# Nanobody mutations against a Capnocytophaga canimorsus alpha/beta fold hydrolase

The starting design was a 119-residue nanobody (VHH), modelled with all three CDR loops against an alpha/beta fold family hydrolase from Capnocytophaga canimorsus.

Target sequence, possibly a single domain: MISIFAPVNLKFLQSYNKYTPVQEIRKLQLPILIINGTSDLQVSPADAKKMHTVASDSRLVIIENMTHVLKIANNLYENQQTYINPKYPISTELVKQITDFLTQN

Starting nanobody: QVQLVESGGGLVQAGGTLKLSCAASGSIENVLEMAWYRQAPGKQRELVASIYTNGRTNYADSVKGRFTISKDNAENTLYLRMNSLKPEDTAVYYCKALLLEQAGLNTYWGQGTQVTVSS

A model of the two together, with the target as the first chain:
């Protein structure tokens, strides 16, 4: 899953993902963070890069081994397990990247 | 599934001090930000102070130098120390937590605690 977060308008991003394409998000001139994982079987890094090209002032981050559900998996079995096993933690790199974006270091 | 429970509100005379607490429980592993908001009668809810998981803080101009936000990570408790209280600080104070969950970012609110500052 490509996740787009803006520090001051997180509520607006959720609404835009439901009703507004990327072109409409660009018109608002909000800070945009695009994050994708290399183990995301549903949305590839190529999809994230294409979105970044359209929103050229966005920040793009690709996280190695992160699944569609934002957890780290090193093989297909683990990838499937991240959907159902609560012991798989959310990527610590993801937490760091979102926190840095929200505080704009 | 996060629950936030505020405490420490009450009645205090102007110039006084209060310390608010917000105990967080549940699945709190990925809290990115915690914050205090307040809402006075007839006004919109406004940010008072926030603290991010990287330790950075932010304060509303009206409280800078008087209020201090802090967090005890071992106890998962957010604090707001309020010094030099003024009647305009009278409000319901709410704890907020921003979490990163599987489907994205989610916001949780506490029930609020009343702070009343008498002249």
């Amino acid at each position: 899953m490509i996740s787009i977060f803006a520090p001051v308008n997180l509520k607006f991003l959720q609404s835009y993902n439901k009703y507004t394409p990327v072109q409409e998000i660009r018109k608002l001139q909000l800070p945009i963070l695009i994050i994708n994982g290399t183990s995301d079987l549903q949305v590839s890094p190529a999809d994230a890069k294409k979105m970044h090209t359209v929103a050229s002032d966005s920040r793009l981050v690709i996280i190695e081994n992160m699944t569609h559900v934002l957890k780290i998996a090193n093989n297909l079995y683990e990838n499937q397990q991240t959907y159902i096993n609560p012991k798989y933690p959310i990527s610590t790199e993801l937490v760091k990247q979102i926190t840095d974006f929200l505080t704009q270091n | 599934q996060v629950q936030l429970v505020e405490s420490g509100g009450g009645l205090v005379q102007a110039g006084g001090t209060l310390k608010l607490s917000c105990a967080a429980s549940g699945s709190i592993e990925n809290v990115l930000e915690m914050a205090w908001y307040r809402q006075a009668p007839g006004k919109q809810r406004e940010l008072v102070a926030s603290i991010y998981t990287n330790g950075r803080t932010n304060y509303a101009d009206s409280v800078k130098g008087r209020f201090t936000i802090s967090k005890d990570n071992a106890e998962n408790t957010l604090y707001l120390r309020m010094n030099s209280l003024k009647p305009e600080d009278t409000a319901v104070y709410y704890c907020k937590a921003l979490l990163l969950e599987q489907a994205g970012l989610n916001t949780y609110w506490g029930q609020g605690t009343q702070v009343t500052v008498s002249s």

All structures and binding changes here were computed, not measured. Numbering runs sequentially along each chain, without an antibody scheme.

The binder's CDR1 and CDR2 lay along a target helix, with Leu32 against target Val95 and Ile98, and Tyr52 against target Leu102 and Thr103. In CDR3, Leu100 met target Ile90, Leu94, Val95 and Ile98, while Gln102 reached target loop residue Val69. Each mutant was made from, and compared with, the best design so far, called the template.

1. Predicted binding verdict for Asn30Thr + Gln102Met: steady. In CDR1, residue 30 moved from target Ile90 to Val95, and in CDR3, residue 102 traded target Val69 for Lys71. Exchanging one contact for another apparently brought no net benefit, and the starting design remained the template.

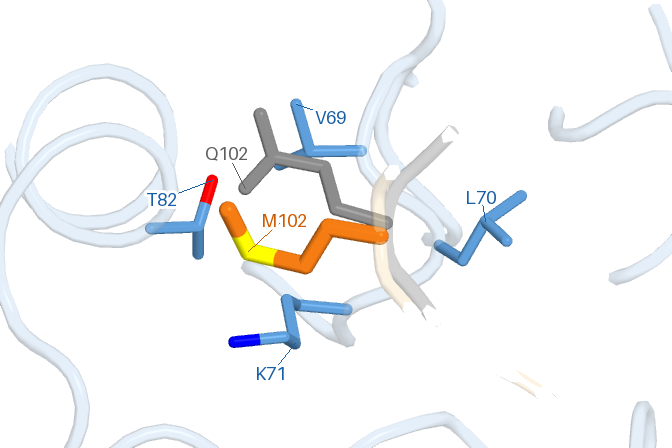
Gln102Met near target Val69, Leu70, Lys71 and Thr82, with the old side chain gray, the new one orange and target residues blue. In every panel, a dashed line is a polar contact in that particular model; the text counts only contacts that most of the models share.

2. The takeaway for Leu32Ile + Thr53Val: predicted binding improved. Ile32 kept target Val95 but lost Ile98, while Val53 in CDR2 rested against target Thr99, as threonine had. Replacing a hydroxyl with a methyl may have suited that spot, but the contacts did not explain the gain, and neither mutation was tested alone. Both entered the template.

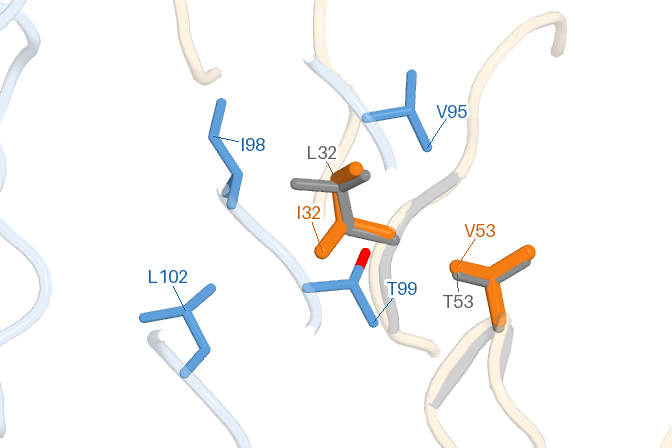
Leu32Ile and Thr53Val beside target Val95, Ile98, Thr99 and Leu102.

3. Leu100Ile was expected to leave the complex essentially unchanged. Isoleucine retained leucine's target partners, Ile90, Leu94, Val95 and Ile98, although binder Ile32 slipped off Val95. This hydrophobic patch seemed to accept either isomer. The template kept leucine.

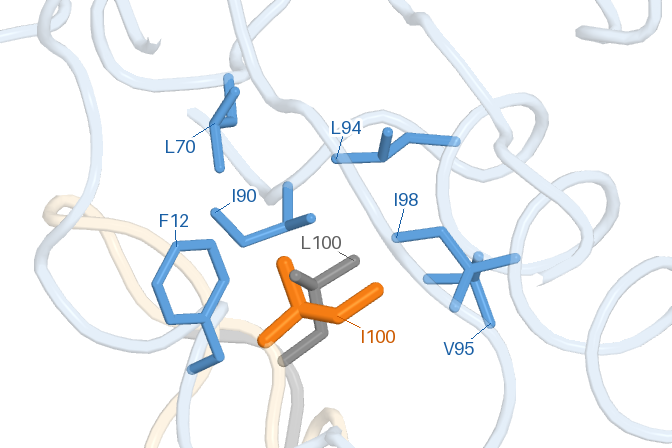
Leu100Ile among target Ile90, Leu94, Val95 and Ile98.

4. For Leu100Val + Leu105Phe, the predicted verdict was worse binding. Val100 held only target Ile98, probably being too short to span the patch. Further along CDR3, Leu105 had grazed target Ile4, whereas Phe105 lay against target Phe5 and Ile98. Binder Ile32 also regained Ile98, but these additions did not appear to compensate. Neither mutation was kept.

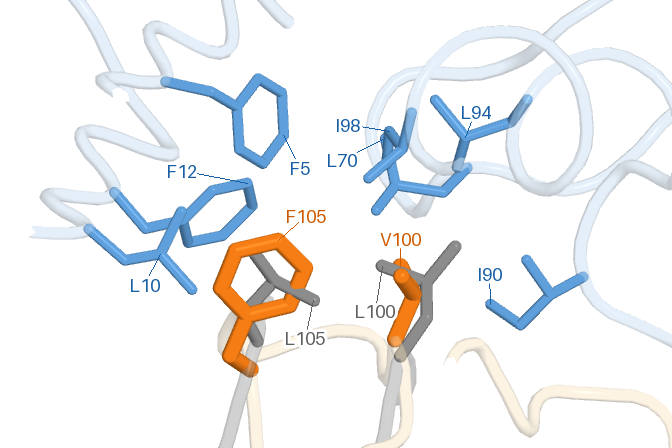
Leu100Val and Leu105Phe with target Phe5, Ile90, Leu94 and Ile98.

5. With Tyr52Trp + Leu100Gln, predicted binding deteriorated sharply. The mutant could not be placed reliably, so its contacts were unknown. Tryptophan added bulk where tyrosine had met target Leu102 and Thr103, and glutamine brought a polar amide to leucine's hydrophobic site. Either could have been responsible, and both were dropped.

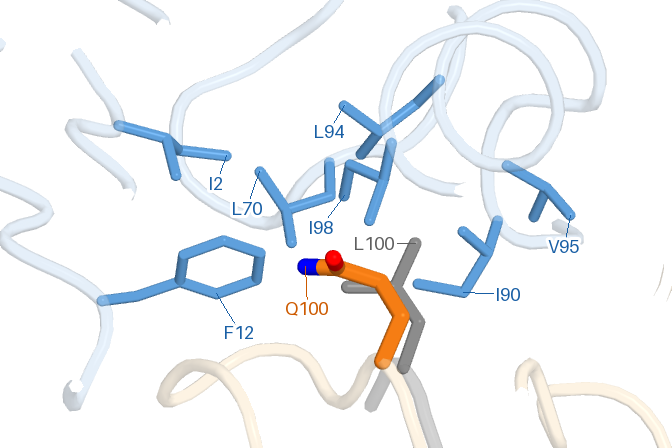
Leu100Gln, laid onto the template's pose, near target Ile90, Leu94, Val95 and Ile98.

6. Leu100Phe was expected to weaken the complex greatly. The ring kept target Ile90, Leu94 and Ile98, lost Val95 and reached Ile2 and Leu70. The pose shifted, and binder Gln102 lost both its contact with target Val69 and the hydrogen bond it made to target Lys71 in the template. Hydrophobicity alone seemed insufficient, as the larger ring probably displaced the loop. Leucine stayed.

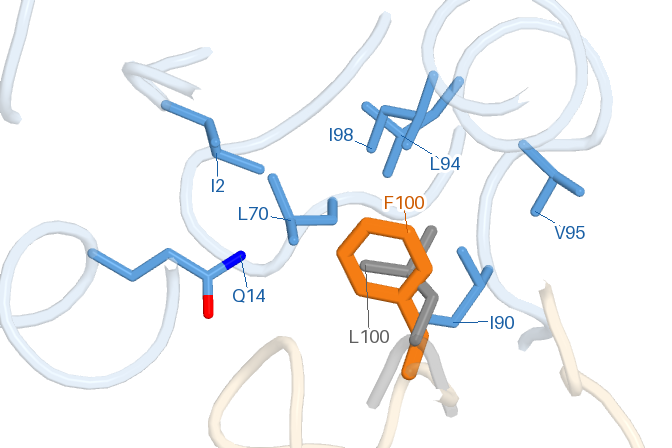
Leu100Phe with target Ile2, Leu70, Ile90, Leu94 and Ile98.

7. Predicted binding verdict for Tyr52Ser: much worse. This single CDR2 mutation left no trustworthy pose. Serine offered a hydroxyl but no ring to cover target Leu102 and Thr103, suggesting that the ring was what mattered. The template was unchanged.

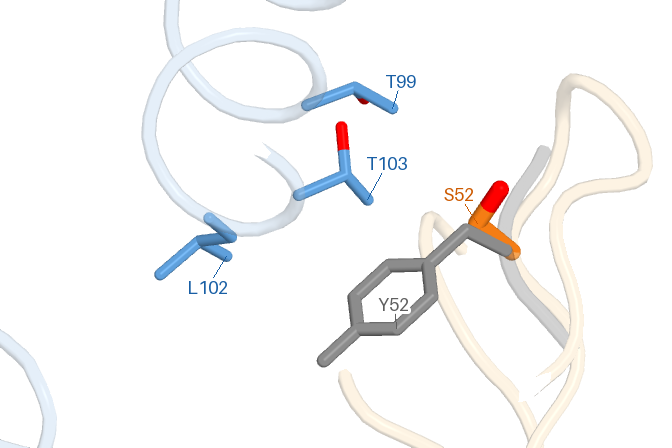
Tyr52Ser, laid onto the template's pose, beside target Thr99, Leu102 and Thr103.

8. The takeaway for Tyr52Leu + Leu100Arg + Leu105Gln: predicted binding fell steeply. Again no reliable placement emerged. The mutant removed the ring at 52, put a charge where Leu100 had met hydrophobic target residues, and turned the light contact with target Ile4 into a polar side chain. These effects could not be separated, and none of the mutations was kept.

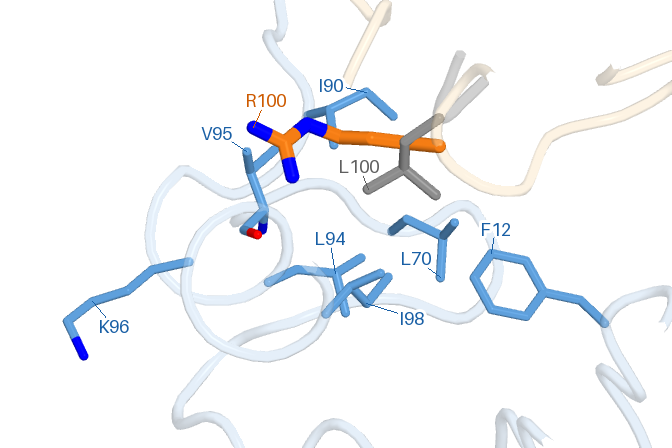
Leu100Arg, laid onto the template's pose, near target Ile90, Leu94, Val95 and Ile98.

9. Tyr52Leu + Gly104Lys was expected to make the complex far weaker. Its pose was too uncertain to read. Leucine may have been a poor substitute for a flat ring against target Leu102 and Thr103. Alternatively, lysine may have crowded CDR3 where Gly104 had just brushed target Gln14 and Leu70. Both were discarded.

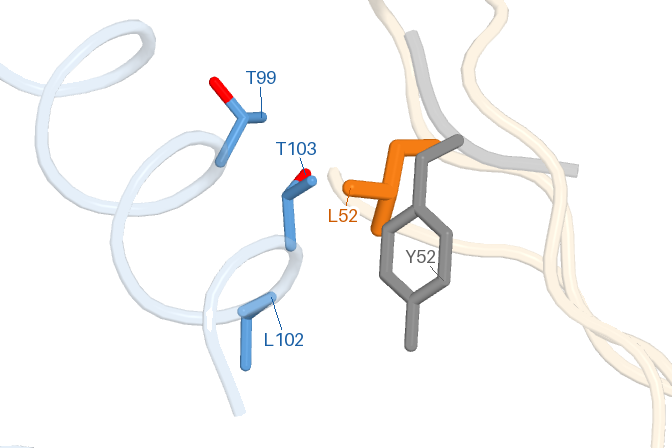
Tyr52Leu with target Thr99, Leu102 and Thr103.

10. For Tyr52Phe, the predicted verdict was improved binding. Phenylalanine kept target Leu102 and Thr103 and added Thr99. Elsewhere, binder Leu98 gained target Phe12, while binder Gln102 stopped packing against target Lys71. Together with the serine mutant, this suggested that the site favored the ring and did better without its hydroxyl. Phe52 joined the template.

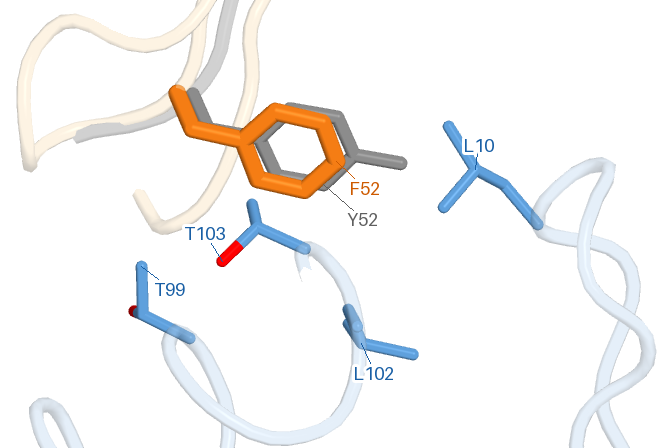
Tyr52Phe against target Thr99, Leu102 and Thr103.

11. With Asn30Tyr + Leu98Thr, predicted binding deteriorated markedly. Asn30 had touched target Ile90 and Val95, but tyrosine kept only Val95. In CDR3, the smaller, more polar Thr98 lost target Phe12. Binder Ile32 also left target Val95, and binder Gln102 lost target Val69 and its hydrogen bond to Lys71, though it now leaned on that lysine. The disturbance seemed to spread across both loops, and neither mutation was retained.

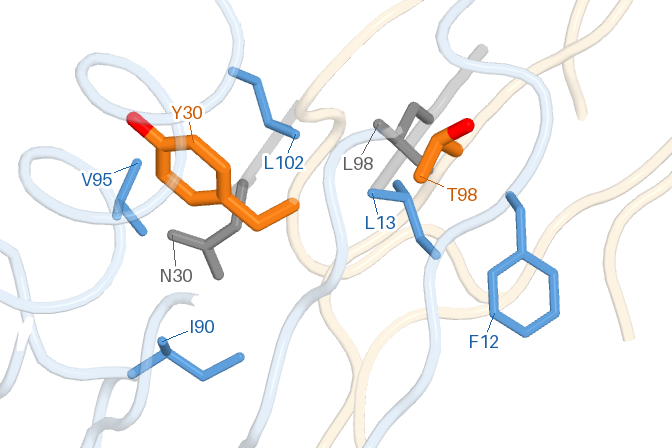
Asn30Tyr and Leu98Thr near target Phe12, Ile90 and Val95.

12. Glu101Ser + Gln102Met + Ala103Tyr was expected to strengthen the complex. Met102 gave up glutamine's hydrogen bond but nestled against target Val69, Lys71 and Tyr83, plausibly a good setting for a flexible nonpolar chain. Ser101, like glutamate, only skimmed target Leu70 and Ile90. Tyr103 lost alanine's backbone hydrogen bond to target Tyr16, and binder Leu98 left target Phe12. Methionine was not tested alone, and it had brought no gain alongside Asn30Thr in mutant 1, so the credit stayed with the group. All three entered the template.

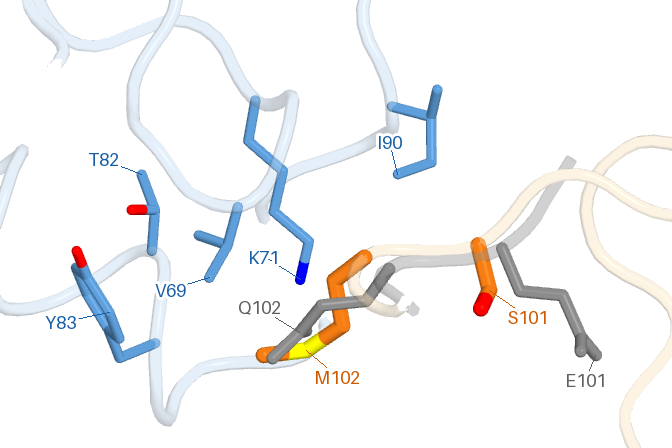
Gln102Met and Glu101Ser with target Val69, Lys71, Tyr83 and Ile90.

13. Predicted binding verdict for Thr107Val: steady. Neither side chain made lasting contact with the target from this CDR3 position, which probably explained the indifference. Threonine stayed.

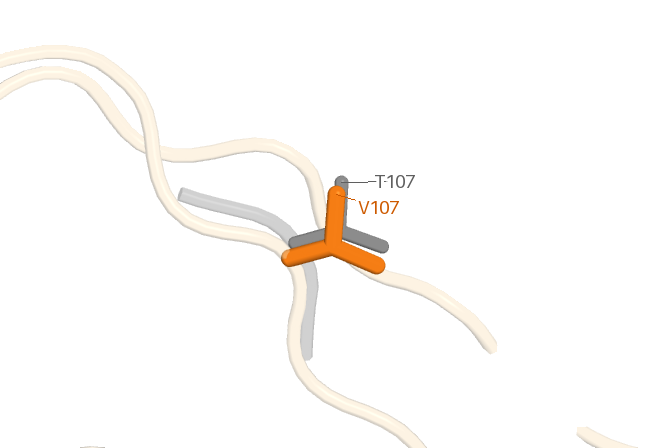
Thr107Val, with no target residue close enough to draw.

14. The takeaway for Glu29Ser + Thr57Ile + Asn106Gln: predicted binding held steady. Residue 29 in CDR1 lost a marginal touch on target Ile90, while 57 in CDR2 and 106 in CDR3 had no consistent target partner before or after. These positions seemed peripheral, and the template was unchanged.

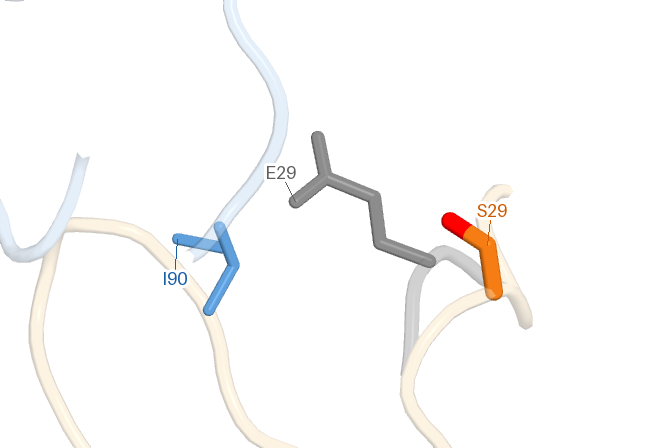
Glu29Ser near target Ile90.

15. Tyr103Thr + Leu105Met was expected to weaken the complex. Residue 103 lacked a stable target contact in either form. Residue 105 moved from target Ile4 to Leu13 and Ile98, and binder Arg56 gained a hydrogen bond to target Asn105. The contacts did not readily explain the decline, and neither mutation was kept.

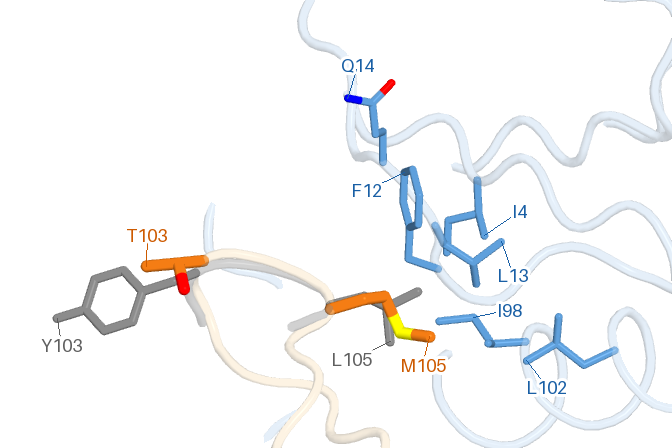
Leu105Met and Tyr103Thr near target Ile4, Leu13 and Ile98.

16. For Glu33Ile + Met102Gln + Asn106Phe, the predicted verdict was worse binding. Gln102 kept target Val69 and Lys71 and restored the hydrogen bond to Lys71, but lost Tyr83. Residue 33 in CDR1 went from grazing target Val8 to grazing Leu10 and Leu102, and residue 106 still had no regular partner. Binder Ile32 lost target Val95, and binder Asn54 lost its hydrogen bond to target Thr103. The result fitted a preference for methionine at 102 without proving it. All three were dropped.

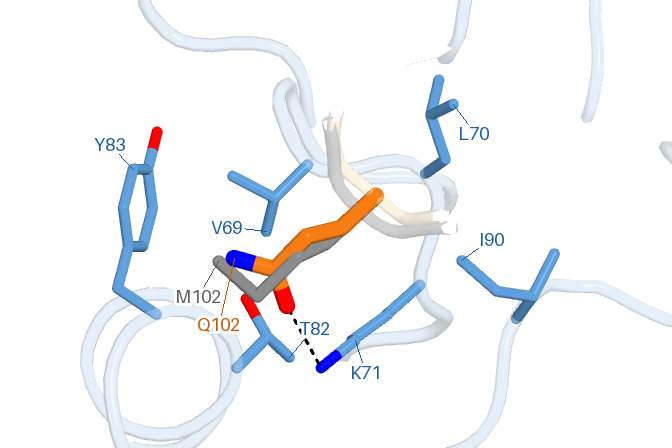
Met102Gln with target Val69, Lys71 and Tyr83.

The best design overall was mutant 12, carrying Leu32Ile + Tyr52Phe + Thr53Val + Glu101Ser + Gln102Met + Ala103Tyr. It was predicted to bind far better than the starting design, with moderate confidence in the modelled interface.

Final nanobody: QVQLVESGGGLVQAGGTLKLSCAASGSIENVIEMAWYRQAPGKQRELVASIFVNGRTNYADSVKGRFTISKDNAENTLYLRMNSLKPEDTAVYYCKALLLSMYGLNTYWGQGTQVTVSS

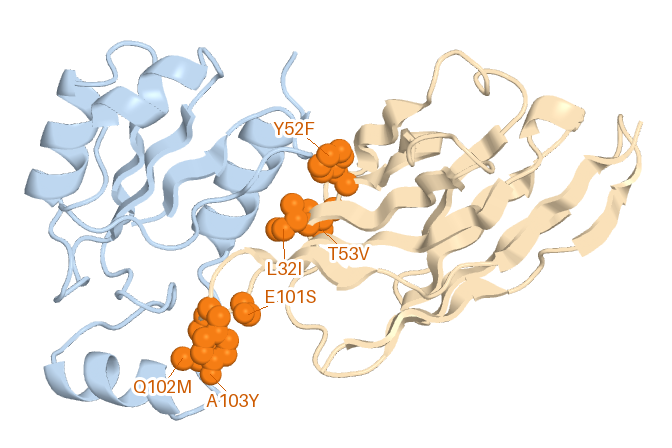
The whole final complex, with the target pale blue, the binder pale orange and side chains that differ from the start as orange spheres.

The predictions favored a mainly hydrophobic interface along the target helix. Binder position 100 suited leucine or isoleucine against target Ile90, Leu94, Val95 and Ile98. Position 52 did best with phenylalanine over target Leu102 and Thr103. Around these, Ile32 and Asn30 met target Val95, Val53 met target Thr99, and Asn54 and Arg56 hydrogen-bonded to target Thr103. More tentatively, methionine at 102 suited target Val69, Lys71 and Tyr83, and leucine at 105 suited target Ile4.

The clearest mutations to avoid were serine at 52 and phenylalanine at 100. Leucine or tryptophan at 52, smaller or polar residues at 100, and Asn30Tyr + Leu98Thr were also disfavored, though only in combinations. Mutations at the peripheral positions 29, 57 and 107 made little predicted difference.